# Designing a helical minibinder against glycine cleavage system H protein

The target was the glycine cleavage system H protein from Tuberaceae, the truffle family. H proteins use a lipoyl arm to carry intermediates between the enzymes that break down glycine. The site lay across several strands and their adjoining loops, with a short helical stretch at one side, and it mixed exposed hydrophobic residues with acidic ones.

Target sequence: MASLLRSMLTRPVFKPTCAARAVVYRRNFTAGNYFLSKKYTEDHEWVLLSDPSKNIATIGITEYAQNALGEVVFVDLPEAETEFETGDVIGAVESVKSASDILSPVSGKVVESNQELSGTPKLINKSAEDDGWICKMEVNDPTQIETLMSKDAYDAYVKGGDH

The starting design was a helical minibinder of 74 residues: SEERRRNRKIYNKYRKKYQEELRILRIIMIFKLEKKGKSYKELNEMFYEFMYSVKSEEDIKKFLKFLKKLAKKL

In silico complex, binder last:
Amino acid sequence: MASLLRSMLTRPVFKPTCAARAVVYRRNFTAGNYFLSKKYTEDHEWVLLSDPSKNIATIGITEYAQNALGEVVFVDLPEAETEFETGDVIGAVESVKSASDILSPVSGKVVESNQELSGTPKLINKSAEDDGWICKMEVNDPTQIETLMSKDAYDAYVKGGDH
Amino acid sequence: SEERRRNRKIYNKYRKKYQEELRILRIIMIFKLEKKGKSYKELNEMFYEFMYSVKSEEDIKKFLKFLKKLAKKL
């Protein structure tokens, strides 16, 4: 009786980060650079330091953002060689029902934009956080990315903002 | 090119002022094209080409006037 109650009251180190831990395990097992993860902004952008040796980060909009926008029909992409500061508008995503500005999550210079979006904007709806990336930027200070929200923090933020 | 980058900077300077009107015209034309079973890919390419050809705010106004005529013909 007492051992069962202690077991229930002192739940083991099983944390609500089980999904985050599974992601870390998957990357360590199969994907290579396992300590890079996406970071998120309050404005529904994600950023991933996809080429750390060159300080190149990939930037896009979140799955939440594409779902709220609906069917995407046009993407205003930033031009290569354009320099932005954190919070600058780098582009926009337009749907049938609305539009959302894309704010730079970091300070840096655009290396390239995802030209597939110019011909196939619905790629954002299909793969916002993977193939539907917006642009790549050479980041002035890559430690800036580490200050952004983790996936778990972003999910909590979005859930709290809905209420 | 340097000229295209300059033109894009000019477009970006005025983007906030005109973006909603451009978006509405884009949506109207996409809707009309899709009702005819046509792709809007060339329409989007036209918007991209315009962004790199802007030399002044007047070019944006001329483009909007052209878009309104195009939307009526579709």
């Amino acid at each position: 009786m007492a051992s069962l109650l202690r077991s229930m009251l002192t739940r083991p180190v099983f944390k609500p980060t089980c999904a985050a831990r599974a992601v870390v395990y998957r990357r360590n097992f199969t994907a290579g650079n396992y300590f890079l993860s996406k970071k998120y902004t309050e404005d529904h952008e994600w950023v991933l330091l996809s080429d750390p040796s060159k300080n190149i980060a990939t930037i896009g909009i979140t799955e939440y953002a594409q779902n709220a926008l609906g069917e995407v029909v046009f993407v205003d992409l930033p031009e290569a060689e354009t320099e932005f500061e954190t919070g600058d508008v780098i582009g926009a995503v337009e749907s049938v029902k609305s539009a959302s500005d894309i704010l730079s999550p970091v300070s840096g210079k655009v290396v390239e934009s995802n030209q597939e979006l110019s011909g196939t904007p619905k790629l954002i709806n299909k793969s916002a956080e993977d193939d539907g990336w917006i642009c790549k930027m050479e980041v002035n200070d890559p430690t800036q990315i580490e200050t952004l929200m983790s996936k778990d923090a972003y999910d909590a933020y979005v859930k709290g903002g809905d209420h | 090119s340097e000229e295209r980058r300059r033109n894009r900077k000019i477009y970006n300077k005025y983007r906030k002022k005109y973006q909603e009107e451009l978006r509405i015209l884009r949506i109207i034309m996409i809707f009309k094209l899709e009702k005819k079973g046509k792709s809007y890919k060339e329409l989007n390419e036209m918007f991209y080409e315009f962004m790199y050809s802007v030399k002044s705010e007047e070019d944006i106004k001329k483009f909007l006037k052209f878009l309104k005529k195009l939307a009526k013909k579709l």

All structures here were modelled, and every verdict rests on a computed assessment of the interface, with no affinity measured. Each variant carried one mutation and was compared with the reference, meaning the best design up to that point.

At the start, binder helix 1 presented R8, R15, K16 and R26 to the target's acidic D76, D101 and E94, while its R23 lay against target E94 and S98. Binder helix 2 gathered N44, F47, Y48 and M51 around target F74. Helix 3 made no steady contact.

## The aspartate pair and the surface around target F74

R15F, in binder helix 1, gave a far poorer predicted binder. The arginine had formed salt bridges with target D76 and D101, whereas the phenylalanine only grazed E94. Elsewhere, binder I27 gained contact with target V96 and binder E34 paired with target K122, while binder R5 left target E79. An aromatic ring offers no countercharge to carboxylates, so the lost ion pairs were the likely cause of the drop.

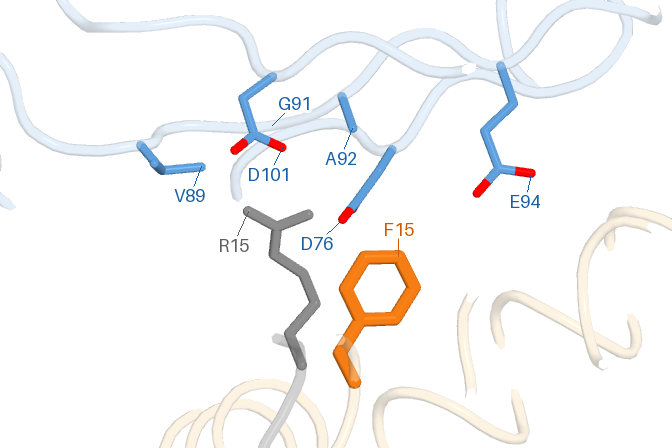
R15F near target D76, E94 and D101, with the old side chain in gray, the new one in orange and target residues in blue. The close-ups each come from a single predicted structure, whose polar contacts are dashed; a bond that most other predictions lack is treated as absent in the text.

With M51P in helix 2, the design outperformed the reference in silico. The methionine had rested on target F74, and the proline had no steady target contact. Binder Y48 shifted from target F74 to L77, binder R4 formed a salt bridge with target E79 as R5 lost touch with it, and binder R8 gave up its hydrogen bond to the L77 backbone. Proline tends to bend or end a helix, so the benefit may have come from reseating the neighbouring residues, though the contacts did not settle this. M51P was carried forward.

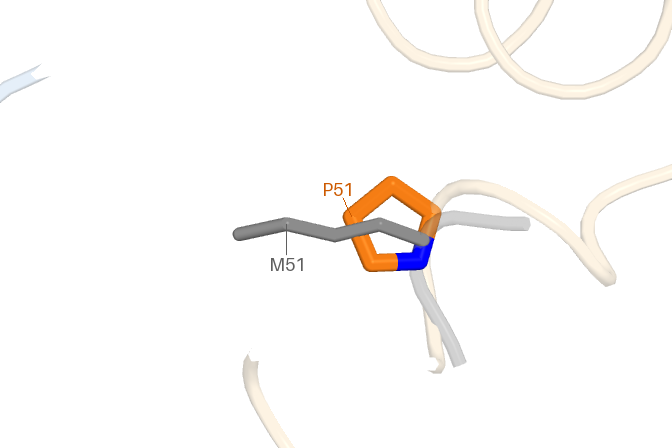
M51P, with the old binder laid onto the new pose and no target residue close enough to be drawn.

The helix 2 variant N44H underperformed the new reference in silico. Asparagine had hydrogen-bonded to the backbone of target V73 and lain against F74, and histidine kept only the F74 contact. Binder I30 also came away from target V73, and binder K41 from G119. Even the easing of a like-charge approach between binder E34 and target E71 did not compensate. The bulkier ring may have held this part of the binder off the target.

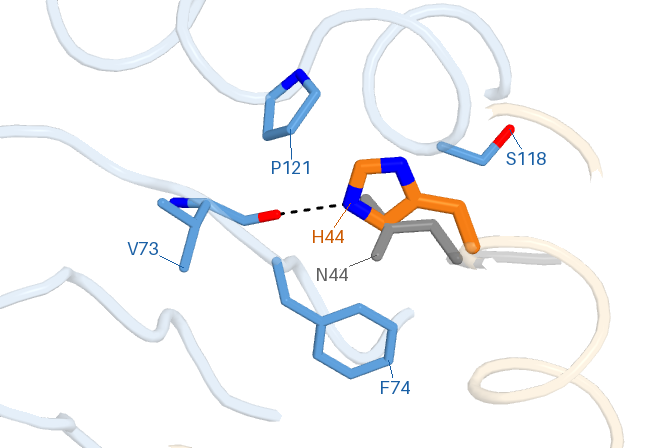
N44H beside target V73, F74, S118 and P121.

## Outlying positions and the basic face of helix 1

E45K, also in helix 2, made no real difference to predicted binding. Neither the glutamate nor the lysine held a steady contact with the target. Reversing a charge might be expected to matter against an acidic site, but this one was probably too far from any partner. The reference kept E45.

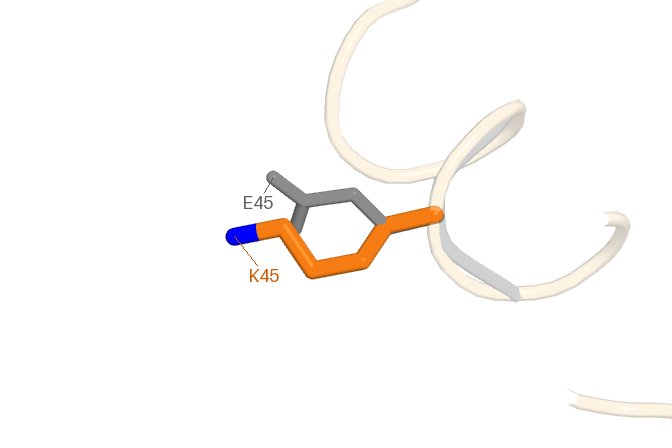
E45K, with the old binder laid onto the new pose and no target residue near enough to be drawn.

In helix 3, F66Y performed about as well as the reference in silico and was not kept. Neither ring engaged the target steadily, so the added hydroxyl had no lasting partner there. Binder R4 picked up some packing against target E79, to no evident benefit.

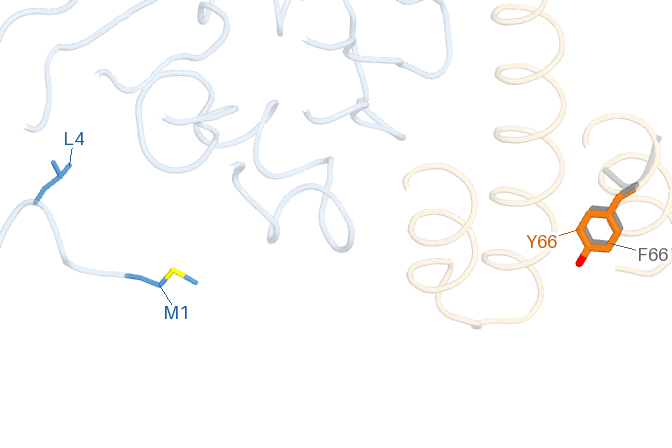
F66Y with target M1 and L4.

The conservative helix 1 mutation R8K produced a poorer predicted binder. Lysine preserved the salt bridge to target D76, and new contacts even appeared: binder R5 met target E81, Y48 hydrogen-bonded to target Q115, and Y52 to the backbone of target L77. The contacts therefore did not explain the decline. One possibility is that arginine's broad guanidinium group engages a carboxylate with better geometry than lysine's single amine.

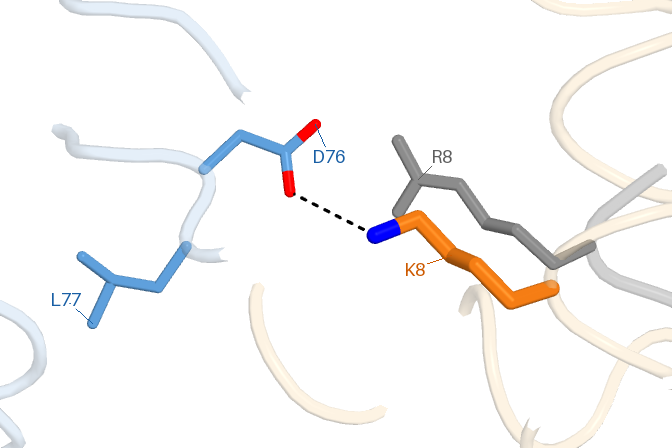
R8K next to target D76 and L77.

Further along helix 1, R23N underperformed in silico by a wide margin. Arginine had stretched across target E94 and S98 and donated a hydrogen bond to the backbone of S95. With asparagine, the complex could not be modelled with confidence, so no new contacts could be read. The short, neutral side chain presumably lacked the reach to engage this strand and its loop.

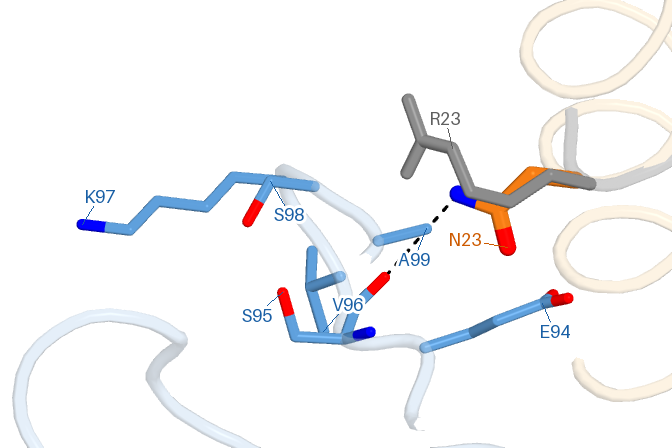
R23N alongside the target segment from E94 to A99.

E45I left the design level with the reference as a predicted binder, and it was not adopted. Like glutamate and lysine at this helix 2 position, isoleucine made no steady target contact. Acidic, basic and hydrophobic residues had now behaved alike, suggesting that position 45 contributed little to recognition.

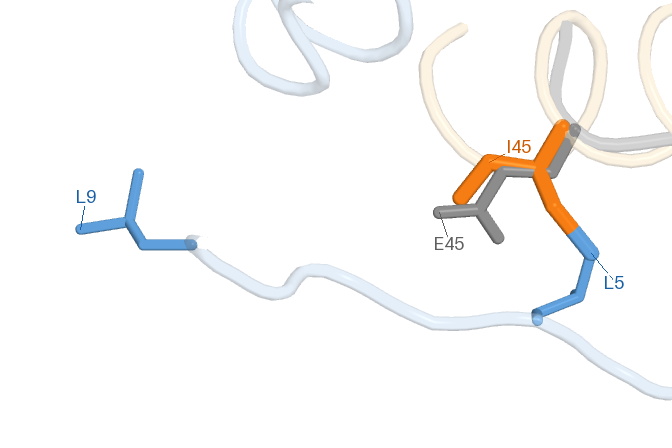
E45I with target L5 and L9.

Predicted binding was also essentially unchanged by L70M in helix 3. One hydrophobic side chain replaced another of similar size, and neither stayed in contact with the target. The reference still differed from the start only by M51P.

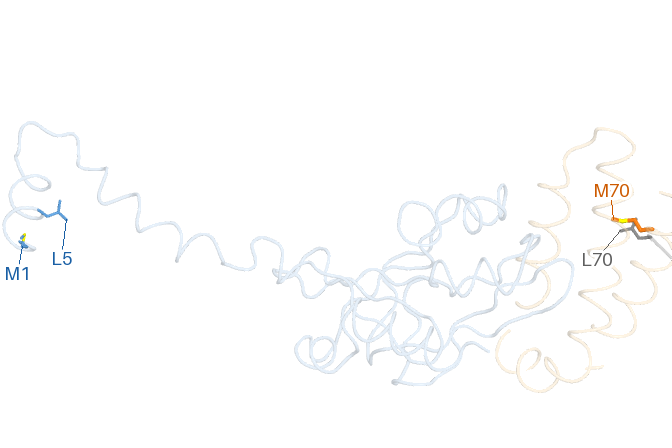
L70M with target M1 and L5.

## The target strand from F74 to L77, and neighbouring E94

Y48Q, in helix 2, was a better predicted binder than the reference. In the M51P background, the tyrosine had touched only target L77. Glutamine lay along F74, D76 and L77 and hydrogen-bonded to the backbone of V75. A slim, flexible side chain seemed to follow this strand more closely than a rigid ring could. Y48Q joined M51P in the reference.

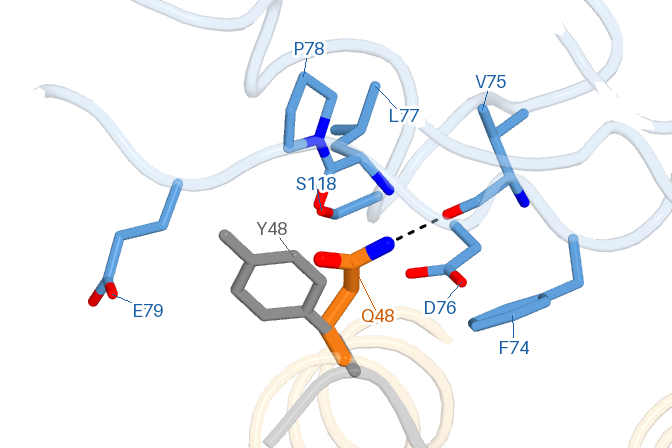
Y48Q against target F74, V75, D76 and L77.

At the same position, Q48P fell far below that reference in silico. Proline retained none of the glutamine's contacts with target F74 through L77. The damage extended a helical turn away, where binder N44 lost both its hydrogen bond to the V73 backbone and its contact with F74. Proline probably removed a needed side chain and distorted the helix as well, so its success at position 51 did not transfer here.

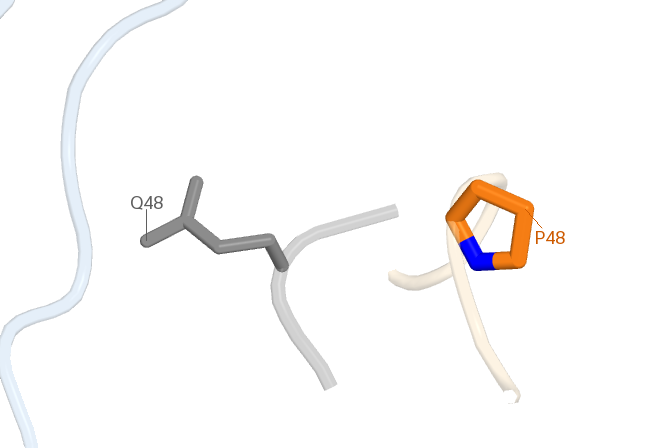
Q48P, with the old binder laid onto the new pose and no target residue within drawing range.

The helix 1 mutation R26F made a much poorer predicted binder. Arginine had done double duty, lying against target F74 while forming a salt bridge with E94. The phenylalanine variant yielded no reliable pose. A ring could in principle pack against F74, but it could not pair with E94, and the position appeared to need the arginine's charge, its flexible length, or both.

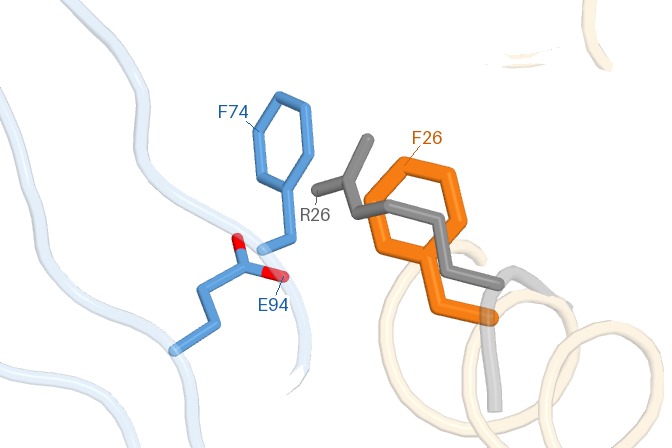
R26F near target F74 and E94, with the variant laid onto the earlier design's pose.

Back in helix 2, Q48E heavily underperformed in silico, and its placement on the target was too uncertain to interpret. Glutamate has nearly the shape of glutamine, but it cannot donate a hydrogen bond to a backbone carbonyl, as glutamine probably did at target V75. It would also bring a negative charge close to target D76. Repulsion and the cost of burying that charge were plausible explanations.

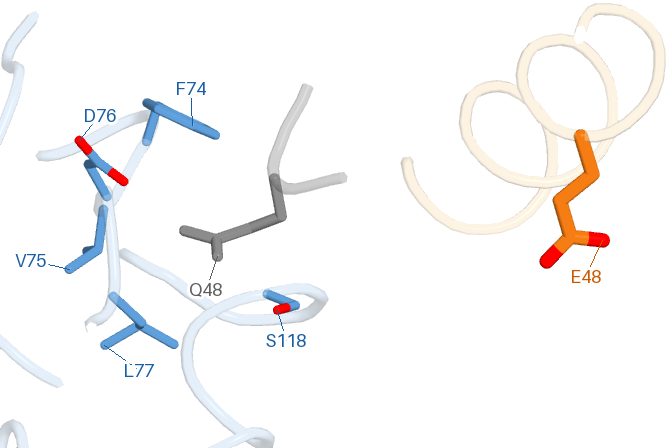
Q48E near target F74, V75, D76 and L77, with the variant laid onto the earlier design's pose.

Q48M roughly matched the reference in silico. Methionine lost the hydrogen bond to target V75 and the contact with D76, but it packed against F74, L77 and S118. The hydrogen bond was thus dispensable, at least when hydrophobic packing took its place. Taken together, the residues tried at position 48 pointed to a preference for a long, flexible, uncharged side chain. The reference kept glutamine.

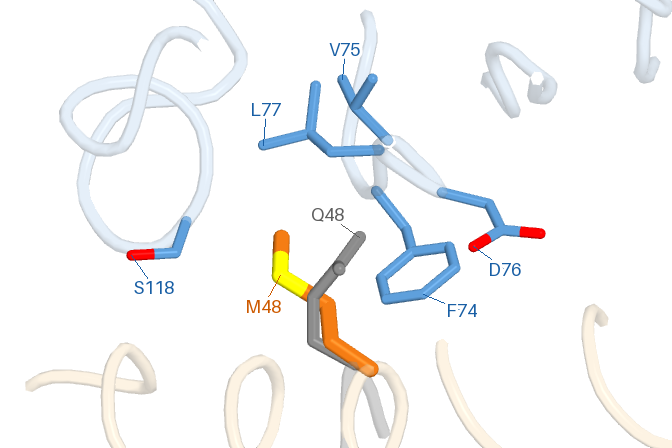
Q48M among target F74, V75, D76, L77 and S118.

## Around target V73 and the centre of the site

N44G, in helix 2, outperformed the reference in silico. Asparagine had been hydrogen-bonding to the target backbone at V73 and S118 and resting on F74, while glycine only brushed F74 and S118. However, binder Y40 now made a hydrogen bond to the V73 backbone and binder I27 packed against V73, although Q48 lost its contact with target D76.

Histidine and glycine both gave up the hydrogen bond from position 44 to V73, yet their outcomes were opposite, so that bond alone could not account for them. Size fitted better: removing the side chain may have let neighbours settle onto the target, whereas enlarging it pushed them away. N44G was carried forward.

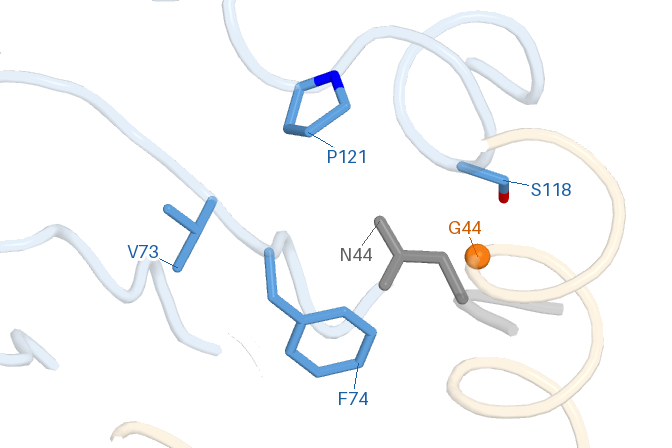
N44G beside target V73, F74, S118 and P121.

Replacing the helix 1 arginine in R8M yielded a far poorer predicted binder. The salt bridge to target D76 disappeared, methionine found no steady contact of its own, and binder Q48 lost its hydrogen bond to the V75 backbone. Alongside the milder decline with lysine, this suggested that position 8 needed a positive charge and was best served by arginine.

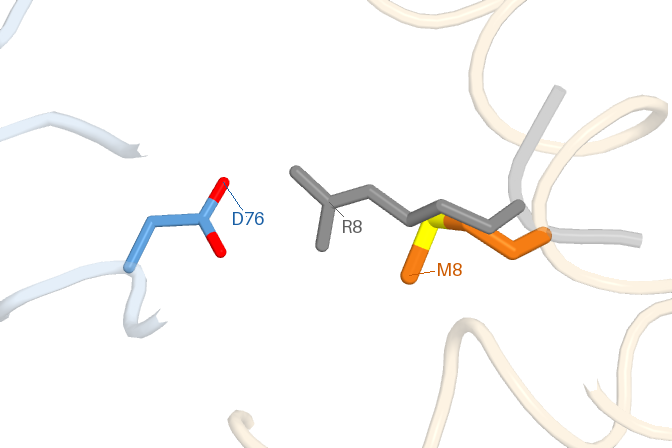
R8M opposite target D76.

Q19N, in the middle of helix 1, also left the design far behind the reference in silico. Glutamine had made only glancing contact with target A92, E94, A99 and D101, yet shortening it by one methylene left no trustworthy pose. Such light contacts did not explain so large a loss. The glutamine may have filled space between the neighbouring salt bridges, or asparagine's lower helix propensity may have mattered.

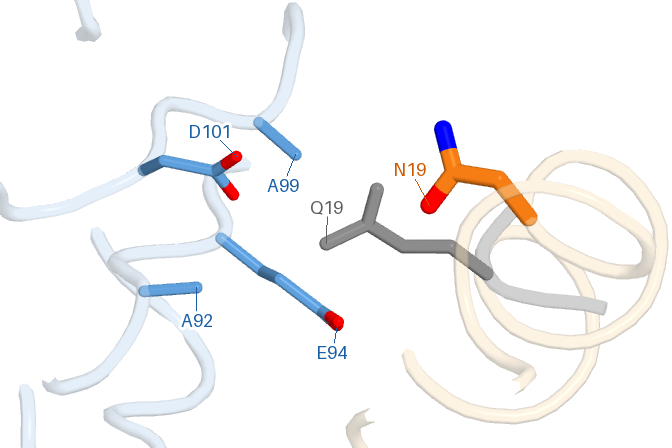
Q19N near target A92, E94, A99 and D101, with the variant laid onto the earlier design's pose.

## The assembled interface

The best design combined M51P, Y48Q and N44G, all in helix 2. It was a far better predicted binder than the starting design, and its interface was modelled with confidence.

Its sequence was: SEERRRNRKIYNKYRKKYQEELRILRIIMIFKLEKKGKSYKELGEMFQEFPYSVKSEEDIKKFLKFLKKLAKKL

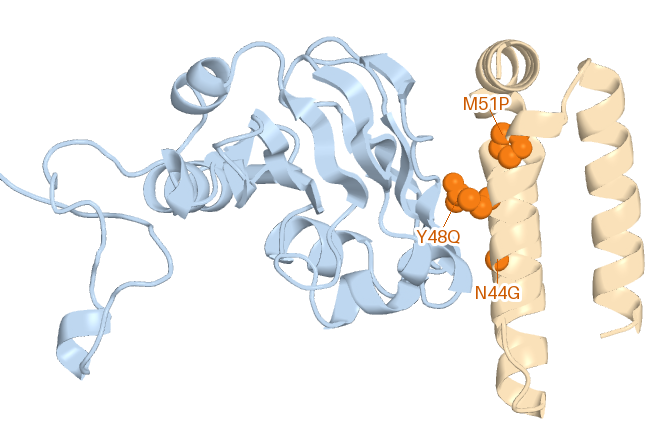
The whole final complex, with the target in pale blue, the binder in pale orange and the side chains that differ from the start as orange spheres.

## What this target wants from a binder

The predictions favored a basic helix laid across the target's acidic residues. In the best design, binder R8 paired with target D76, R15 and K16 with D101, R26 with E94, and R4 with E79, while R23 hydrogen-bonded to the backbone at target S95 and V96. Arginine was preferred over every replacement tried at positions 8, 15, 23 and 26, and glutamine over asparagine at 19. R4 and K16 were never tested directly.

Around target V73, F74 and L77, the predictions favored a close fit with little excess bulk. That meant glycine at binder position 44, glutamine or methionine at 48, and proline over methionine at 51. Binder I27, I30 and F47 supplied hydrophobic packing, while Y40 and Q48 hydrogen-bonded to exposed target backbone. The mutations tried at positions 45, 66 and 70 had little effect.

The changes to avoid, by these predictions, were neutral replacements for the tested helix 1 arginines, even lysine at 8, shortening the side chain at 19, added bulk at 44, and either a negative charge or a proline at 48.